# Mutating an antibody Fv against a Thermus DUF402 protein

The target was a DUF402 domain-containing protein from Thermus.

Target sequence: MSSAWAFSWEGFLPLVERGQYVMVVAPVFRERPLMEAIWRRLRDGKGGVYLVGSREAPNDGASYFLVFSYWGAGLYLVDPWPLKPEGSFVLVDGRRGVLGPQVAGLSDPDGKTRELSEEEAKVWWEYGRKLIAAGSEYRYDLKAQALLHVMRRLGLIRR

Starting Fv, with heavy (H:) and light (L:) chains each numbered sequentially: VH: EVKLVESGGGLVQPGGSLKLSCATSGFTFSNNSMYWVRQNSEKRLEWVAFINAGGFRTFYADIVKGRFTISRDNAKNTLYLQMSRLKSEDTAMYYCTRRRSISSSESITRENRIDWGQGTLVTVSA VL: DIQMTQTTSSLSASLGDRVTISCRASQDIMGFLNWYQQKPDGTVKLLIFYTDNLESGVPSRFSGSGSGTDYSLTISNLEQEDIATYFCQQDNFNRSTFGGGTKLEIL

A model of the two together, with the target as the first chain:
Amino acid sequence: MSSAWAFSWEGFLPLVERGQYVMVVAPVFRERPLMEAIWRRLRDGKGGVYLVGSREAPNDGASYFLVFSYWGAGLYLVDPWPLKPEGSFVLVDGRRGVLGPQVAGLSDPDGKTRELSEEEAKVWWEYGRKLIAAGSEYRYDLKAQALLHVMRRLGLIRR
Amino acid sequence: EVKLVESGGGLVQPGGSLKLSCATSGFTFSNNSMYWVRQNSEKRLEWVAFINAGGFRTFYADIVKGRFTISRDNAKNTLYLQMSRLKSEDTAMYYCTRRRSISSSESITRENRIDWGQGTLVTVSA
Amino acid sequence: DIQMTQTTSSLSASLGDRVTISCRASQDIMGFLNWYQQKPDGTVKLLIFYTDNLESGVPSRFSGSGSGTDYSLTISNLEQEDIATYFCQQDNFNRSTFGGGTKLEIL
Repeated sequence: MSSAWAFSWEGFLPLVERGQYVMVVAPVFRERPLMEAIWRRLRDGKGGVYLVGSREAPNDGASYFLVFSYWGAGLYLVDPWPLKPEGSFVLVDGRRGVLGPQVAGLSDPDGKTRELSEEEAKVWWEYGRKLIAAGSEYRYDLKAQALLHVMRRLGLIRR
Repeated sequence: EVKLVESGGGLVQPGGSLKLSCATSGFTFSNNSMYWVRQNSEKRLEWVAFINAGGFRTFYADIVKGRFTISRDNAKNTLYLQMSRLKSEDTAMYYCTRRRSISSSESITRENRIDWGQGTLVTVSA
Repeated sequence: DIQMTQTTSSLSASLGDRVTISCRASQDIMGFLNWYQQKPDGTVKLLIFYTDNLESGVPSRFSGSGSGTDYSLTISNLEQEDIATYFCQQDNFNRSTFGGGTKLEIL
């Protein structure tokens, strides 16, 4: 079962890979198990991925945000950022979700990261959808081009 | 301001090939995901293909997979659709579309999120 | 793939009327539903994105609603310029499917 150190993704990540719609709302995108599940989904062409971040996410060196600019995800920036780290969430199909700082890959010393009830997931889904509508879709820029070039040279992506 | 101009349509026999072009201006083409969408004579709209900004991720509707290839030349601000082994059901008006985005340095503003071209007609007829 | 159905292919209405156009998805699309207007000259523009958000420059007489599998576009105070065909679209960013369209004519 999950340890006192971190929320266990084991039962949740298959939903991220197989669901119809995945939404992640977080100021930064550093949570490796979650980001890898999203990457596998995008690599396989499934789509339906929406990532909403702060304007700092593209410039955060530990964040996976720039990598996803090339993979066909809906990337959105919101400024000013309206949530504390504890308000970070990932949702699948508006019925399952995880809320807490670990979604962003941030420190969670009080163990606040938890799975949502279906009723909670529906509420957060509507919030996230409105946040996407208020935000702006991120445009691939020169920094993302340089990162992509390096990743291709290292064999981390196909081309 | 934003302009998407399709060309390369025409009359072709079944089994033939065509290459469509979409010339763009008024936005930073290399930062935008692009789509081809078609409309048949019954006015039904059908998504055909997607290509991401970098040009390395492509997706196709099942009905065209293996026959059509989407590509882009970011230096020329041009999107392409290479169509092969054409069938009568490929007869349609072909539109290119784009999804607007912003860079990390731009102010977040509300503006049109999707723009369409005027289309180019492809007719597949014996 | 997700099938999008607009059961009404054609509507007639008078200027000033309120009309509602329906769209149904074969499975829950979670509010990622767009509406497009295609004018008789073939010009296509986005009206509504993600269920109920108006695109920039779209008159407030257009509104959207719905959830799950059932969605609607409503036009209040119908005007002559609203002669068009209206399409719903399921949007998952890198793929999409469209409804069959509803042609709106003004009597």

All structures and binding effects here were predicted by a model, so experiments might show something different.

## Candidate 1

Mutating D to G at position L:52 and F to W at position L:93 gave a candidate inferior by the score to the starting Fv, which remained the reference. L:D52 had formed salt bridges with target R129 and K130, while L:F93 lay against target G72, A73, G74 and E137. The new complex could not be modelled reliably, but lost charge pairing or an oversized ring may have been responsible.

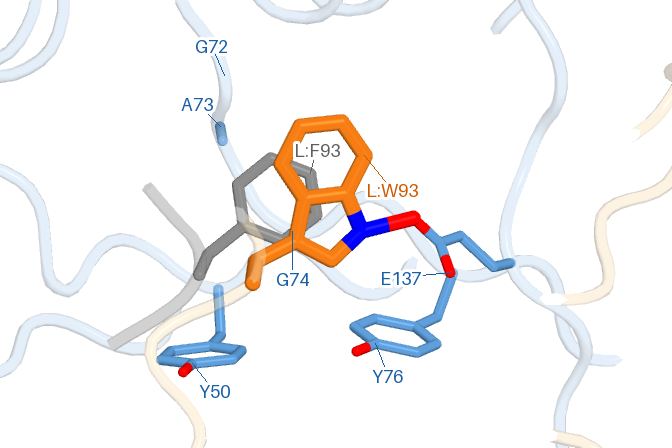
F to W at position L:93, with the old side chain gray, the new one orange, and target residues including G72, A73 and E137 blue. Dashes in these pictures mark polar contacts in a single prediction; the description keeps to bonds found in a majority of the models.

## Candidate 2

S to A at position H:107, paired with R to Y at position H:113, was inferior by the score. H:S107 had only grazed target R55, whereas H:R113 donated hydrogen bonds to the backbone of target A133 and G135. No dependable structure emerged, though tyrosine would struggle to replace arginine's several donors.

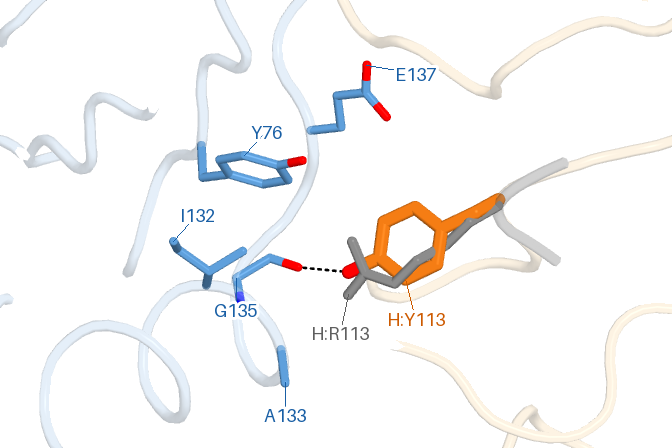
R to Y at position H:113, near target A133 and G135.

## Candidate 3

With F to A at position H:59 and I to Y at position H:102, the design was inferior by the score. H:F59 had no persistent contact, but H:I102 rested on target S136 and made backbone-to-backbone hydrogen bonds with target E137 and R139. A bulky ring might have disturbed that pairing, although the candidate's placement was too uncertain to tell.

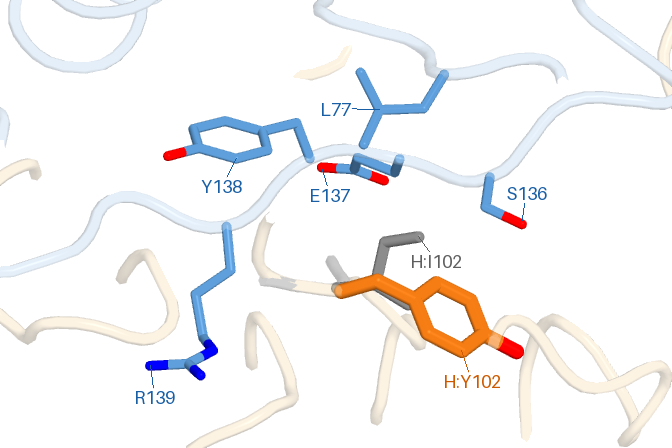
I to Y at position H:102, beside target S136, E137 and R139.

## Candidate 4

The mutations S to I at position H:101 and F to L at position L:49 proved inferior by the score. H:S101 had fitted against target E137 and R139, and the framework residue L:F49 against target A133. The binding geometry was unresolved. A branched hydrocarbon may have suited the charged neighbours poorly, or leucine may have covered the alanine less well.

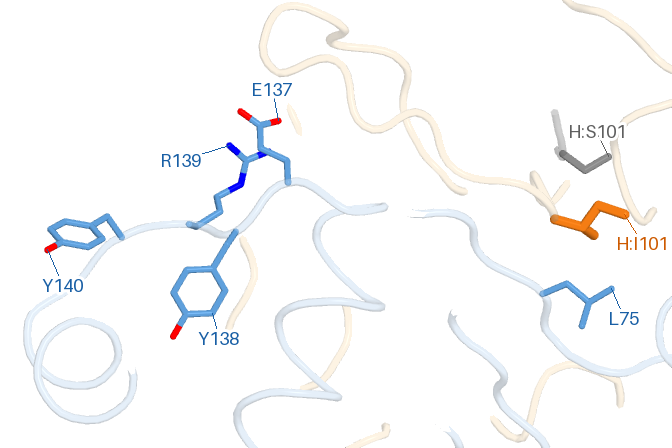
S to I at position H:101, beside target E137 and R139.

## Candidate 5

Changing F to G at position H:56 and R to D at position H:113 left the design inferior by the score. No reliable complex was predicted. Glycine removed the ring that had met target Y70, and aspartate could not donate arginine's hydrogen bonds to the target backbone at A133 and G135. Either loss could have mattered.

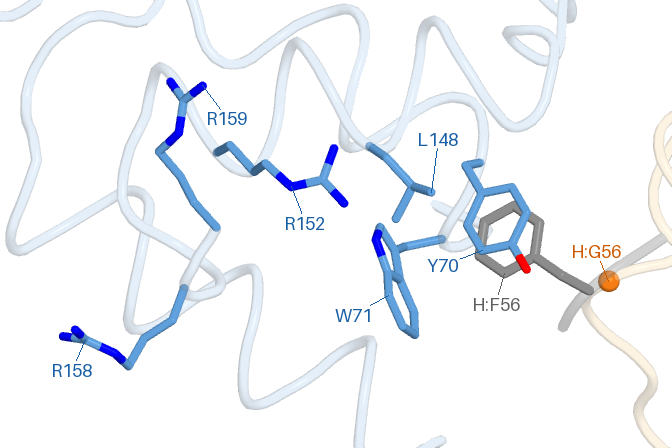
F to G at position H:56, near target Y70 and W71.

## Candidate 6

This candidate combined N to D at position H:31 with I to A at position H:102 and was far inferior by the score. H:N31 had touched target R139, so aspartate offered a plausible charge partner, but no trustworthy structure showed whether they paired. Trimming H:I102 may have cost both its packing on target S136 and support for its backbone hydrogen bonds.

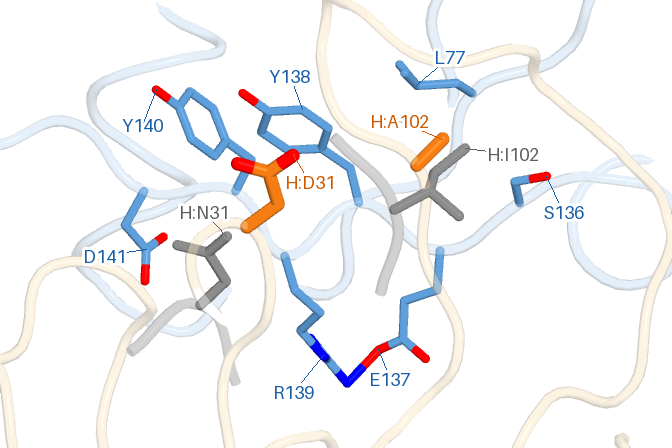
I to A at position H:102 and N to D at position H:31, with target S136, E137 and R139.

## Candidate 7

N to Q at position H:31 and G to W at position H:54 made the design superior by the score. H:Q31 kept the contact with target R139. H:W54 reached target Y140, whereas glycine had had no lasting partner. The added aromatic packing was a plausible source of the gain, though neither mutation was tested alone. Both entered the new reference.

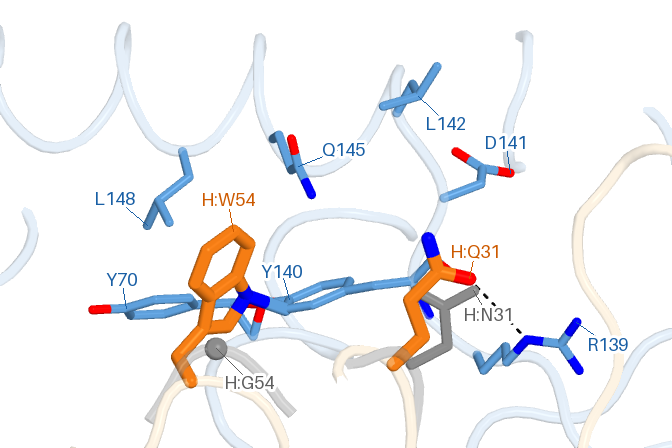
G to W at position H:54 and N to Q at position H:31, with target Y70, R139 and Y140.

## Candidate 8

Two mutations of F to G, at positions L:32 and L:93, produced a candidate far inferior by the score. L:F32 had nestled among target Y21, Y50, W125 and I132, and L:F93 had covered target G72 to G74 and E137. The model found no convincing arrangement. Removing both rings probably sacrificed much buried surface, and glycine may also have loosened the loops.

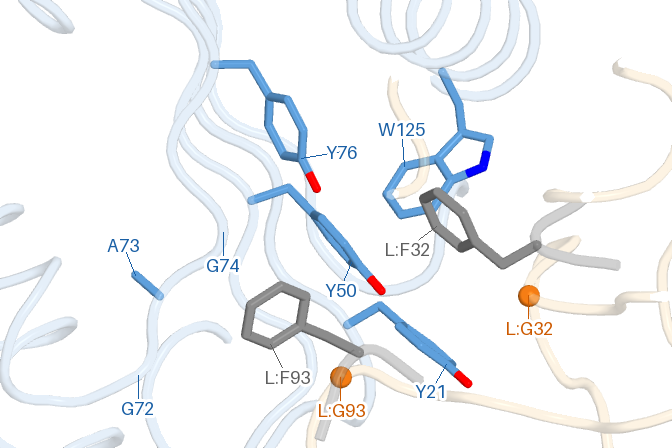
F to G at positions L:32 and L:93, with target Y21, Y50, A73 and W125.

## Candidate 9

Together, W to F at position H:54 and R to Q at position H:99 were far inferior by the score. In the reference, H:W54 met target Y140 and H:R99 lay against target E137. The new contacts could not be established. A smaller ring may have reached less far, while glutamine withdrew a positive charge from beside an acidic residue.

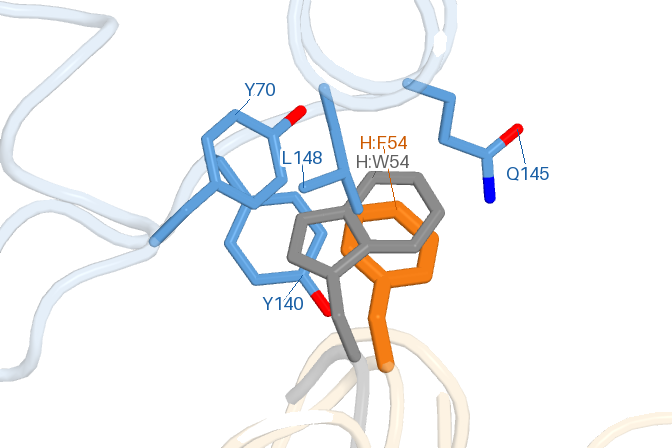
W to F at position H:54, near target Y70 and Y140.

## Candidate 10

The candidate carrying F to V at position H:56 and N to F at position L:53 was superior by the score. H:V56 still touched target Y70, so that contact did not require a ring. L:F53 retained asparagine's contact with target A133 and added target K130, whose long hydrocarbon stem can support an aromatic ring. L:D52 lost its salt bridge to that lysine, but the new packing may have compensated. This pair was carried into the reference.

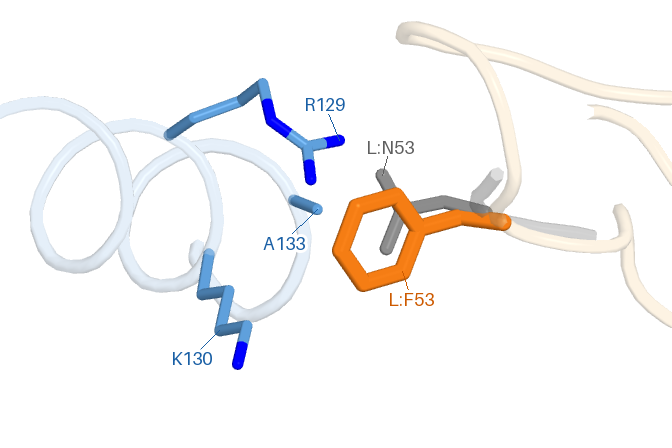
N to F at position L:53, beside target R129, K130 and A133.

## Candidate 11

Mutating M to A at position L:30 and Y to Q at position L:50 yielded a design superior by the score. L:A30 gave up target D93 but kept its packing on target Y21 and W125 and its backbone hydrogen bond to the latter. L:Q50 lost tyrosine's contacts with target Y76, I132 and A133, and settled against target R129 while preserving the backbone hydrogen bond to it. L:D52 lost its salt bridge with that arginine.

Elsewhere, H:N52 and H:W54 gained hydrogen bonds to target S69, and H:R57 reached target G72. Smaller light-chain residues may have let the Fv seat its heavy chain more closely. This candidate became the reference.

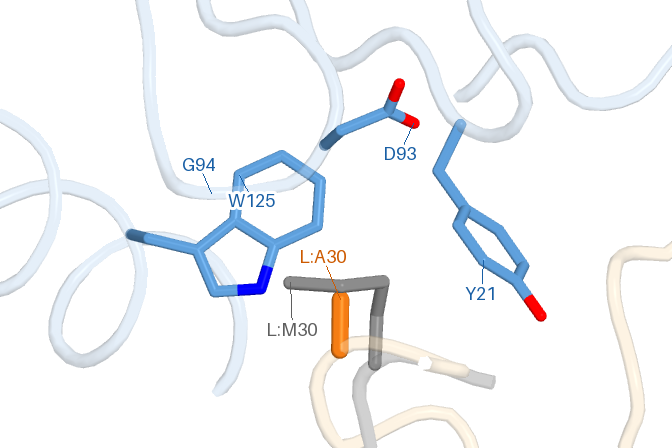
M to A at position L:30, near target Y21, D93 and W125.

## Candidate 12

After S to Y at position H:107 and I to V at position H:108, the design was far inferior by the score. H:I108 had fitted among target L77, V78, D79, G135 and S136, but neither new residue held a stable contact. H:I102 also lost its backbone pairing, and H:R99 left target E137, although L:D52 regained target R129. Much of CDR-H3 appeared to have disengaged, whether from added bulk, a shortened anchor or both.

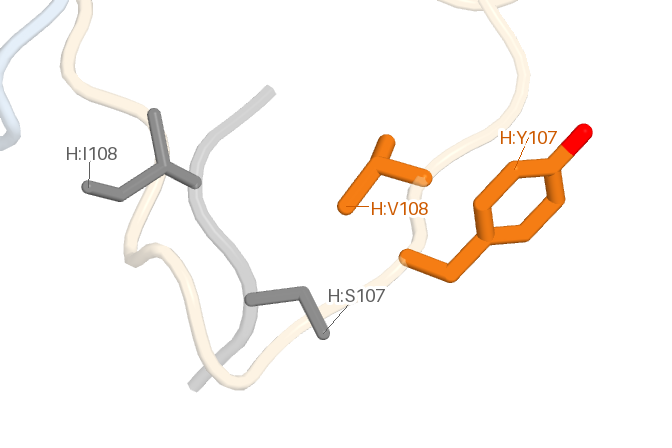
I to V at position H:108 and S to Y at position H:107, with the old binder superimposed on the new pose.

## Candidate 13

F to Y at position L:53, with N to V at position L:92, came out far inferior by the score. L:Y53 kept target K130 and A133, while L:V92 kept target Y21 but lost G48. H:N52, H:R57 and H:F59 lost contacts with target S69, G72 and G47, respectively, although H:W54 and L:F93 gained packing nearby. A shift across this surface may have hurt, but the contacts did not clearly explain so large a decline.

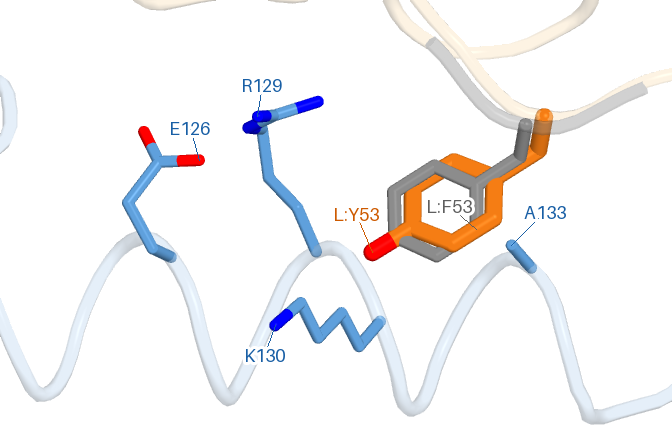
F to Y at position L:53, beside target K130 and A133.

## Candidate 14

Introducing F to W at position L:49 and Q to W at position L:50 made the candidate far inferior by the score. L:W49 kept target A133 but lost I132, which L:W50 now touched along with target Y50. Other light-chain contacts appeared, including the salt bridge from L:D52 to target R129. However, H:R57, H:S104 and L:F32 lost contacts with target G72, D141 and M23, respectively. Adjacent tryptophans may have displaced the Fv, gaining local contacts at the expense of overall fit.

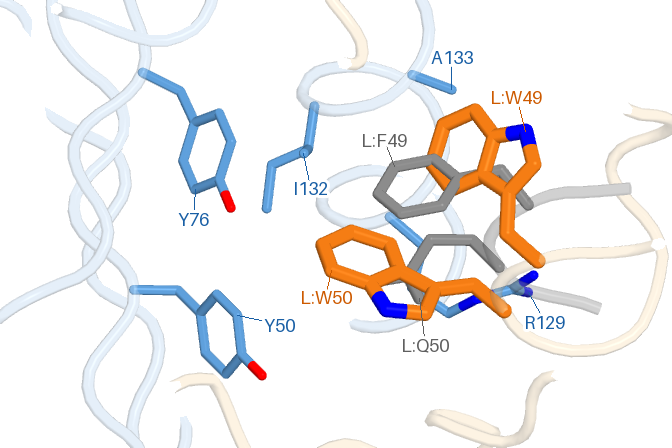
Q to W at position L:50 and F to W at position L:49, with target Y50, R129, I132 and A133.

## Candidate 15

The pairing of Q to D at position H:31 with W to A at position H:54 was far inferior by the score. H:D31 formed a salt bridge with target R139 but lacked glutamine's reach to target Y140 and D141. H:A54 still touched target Y140 but lost target S69 and Y70, and neighbouring CDR-H2 contacts rearranged. The new charge pair apparently could not offset what the longer side chains had supplied.

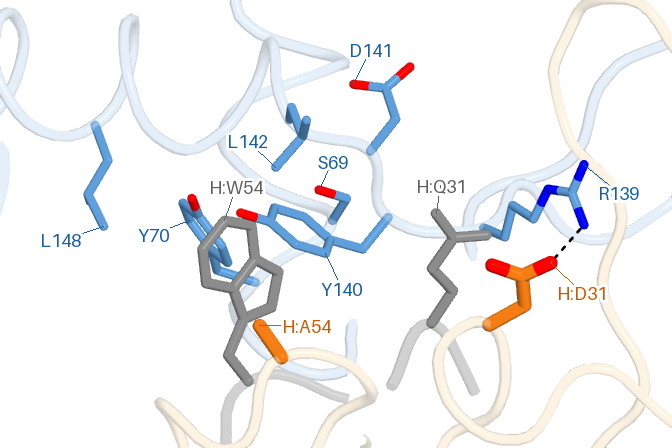
W to A at position H:54 and Q to D at position H:31, with target S69, Y70, R139 and Y140.

## Candidate 16

R to G at position H:99 and I to F at position H:102 resulted in a design far inferior by the score. Its structure remained uncertain. Glycine removed the side chain that had met target E137, and phenylalanine may have fitted poorly where isoleucine lay on target S136, straining the adjoining backbone pairing.

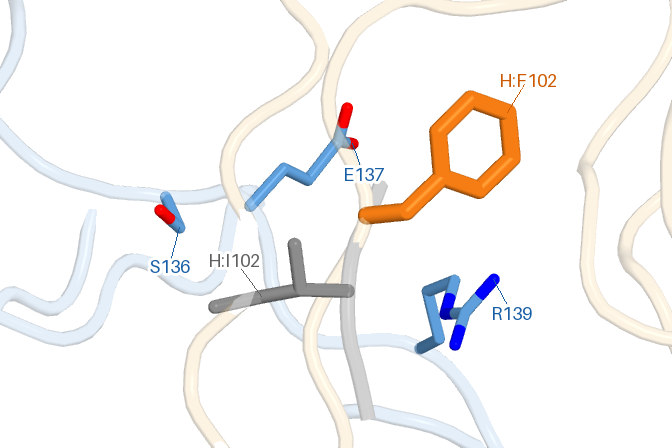
I to F at position H:102, beside target S136, E137 and R139.

## The resulting design and the target's preferences

Candidate 11 was the best overall, far superior to the start by the score, with a confidently predicted interface. It carried the new residues H:Q31, H:W54, H:V56, L:A30, L:Q50 and L:F53.

Final sequence: VH: EVKLVESGGGLVQPGGSLKLSCATSGFTFSQNSMYWVRQNSEKRLEWVAFINAWGVRTFYADIVKGRFTISRDNAKNTLYLQMSRLKSEDTAMYYCTRRRSISSSESITRENRIDWGQGTLVTVSA VL: DIQMTQTTSSLSASLGDRVTISCRASQDIAGFLNWYQQKPDGTVKLLIFQTDFLESGVPSRFSGSGSGTDYSLTISNLEQEDIATYFCQQDNFNRSTFGGGTKLEIL

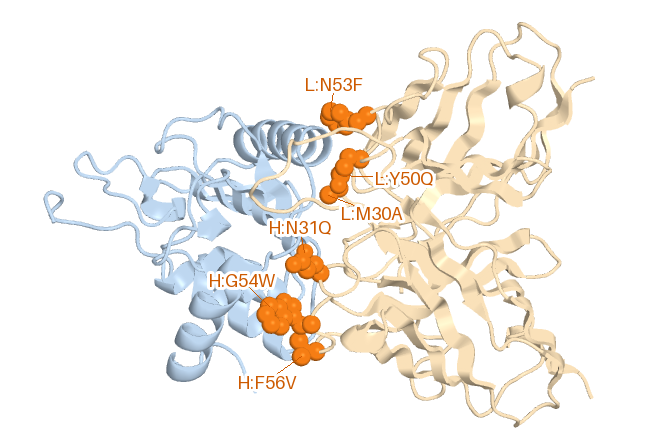
The whole final complex, with the target pale blue, the binder pale orange, and side chains differing from the start as orange spheres.

Because mutations came in pairs, preferences at single positions remained inferences. In CDR-H3, the predictions favored keeping isoleucine at H:102 and H:108, a small residue at H:101, and arginine at H:99 and H:113. These lined the target from A133 to R139 with close packing and backbone hydrogen bonds. Nearby, they favored a long polar side chain at H:31 for target R139 to D141, and tryptophan at H:54 against target Y70 and Y140. Valine sufficed at H:56.

In the light chain, the predictions favored phenylalanine at L:32 and L:93 around target Y50, and at L:49 and L:53 along the target helix bearing A133. A small residue at L:30, glutamine at L:50 and asparagine at L:92 accompanied those rings, while the salt bridges of L:D52 appeared dispensable.

The predictions disfavored pairs that reduced contacting rings to glycine, put aromatic bulk at H:102 or H:107, or placed tryptophans at both L:49 and L:50. A new salt bridge or local contact did not improve predicted binding when the fit across both chains suffered.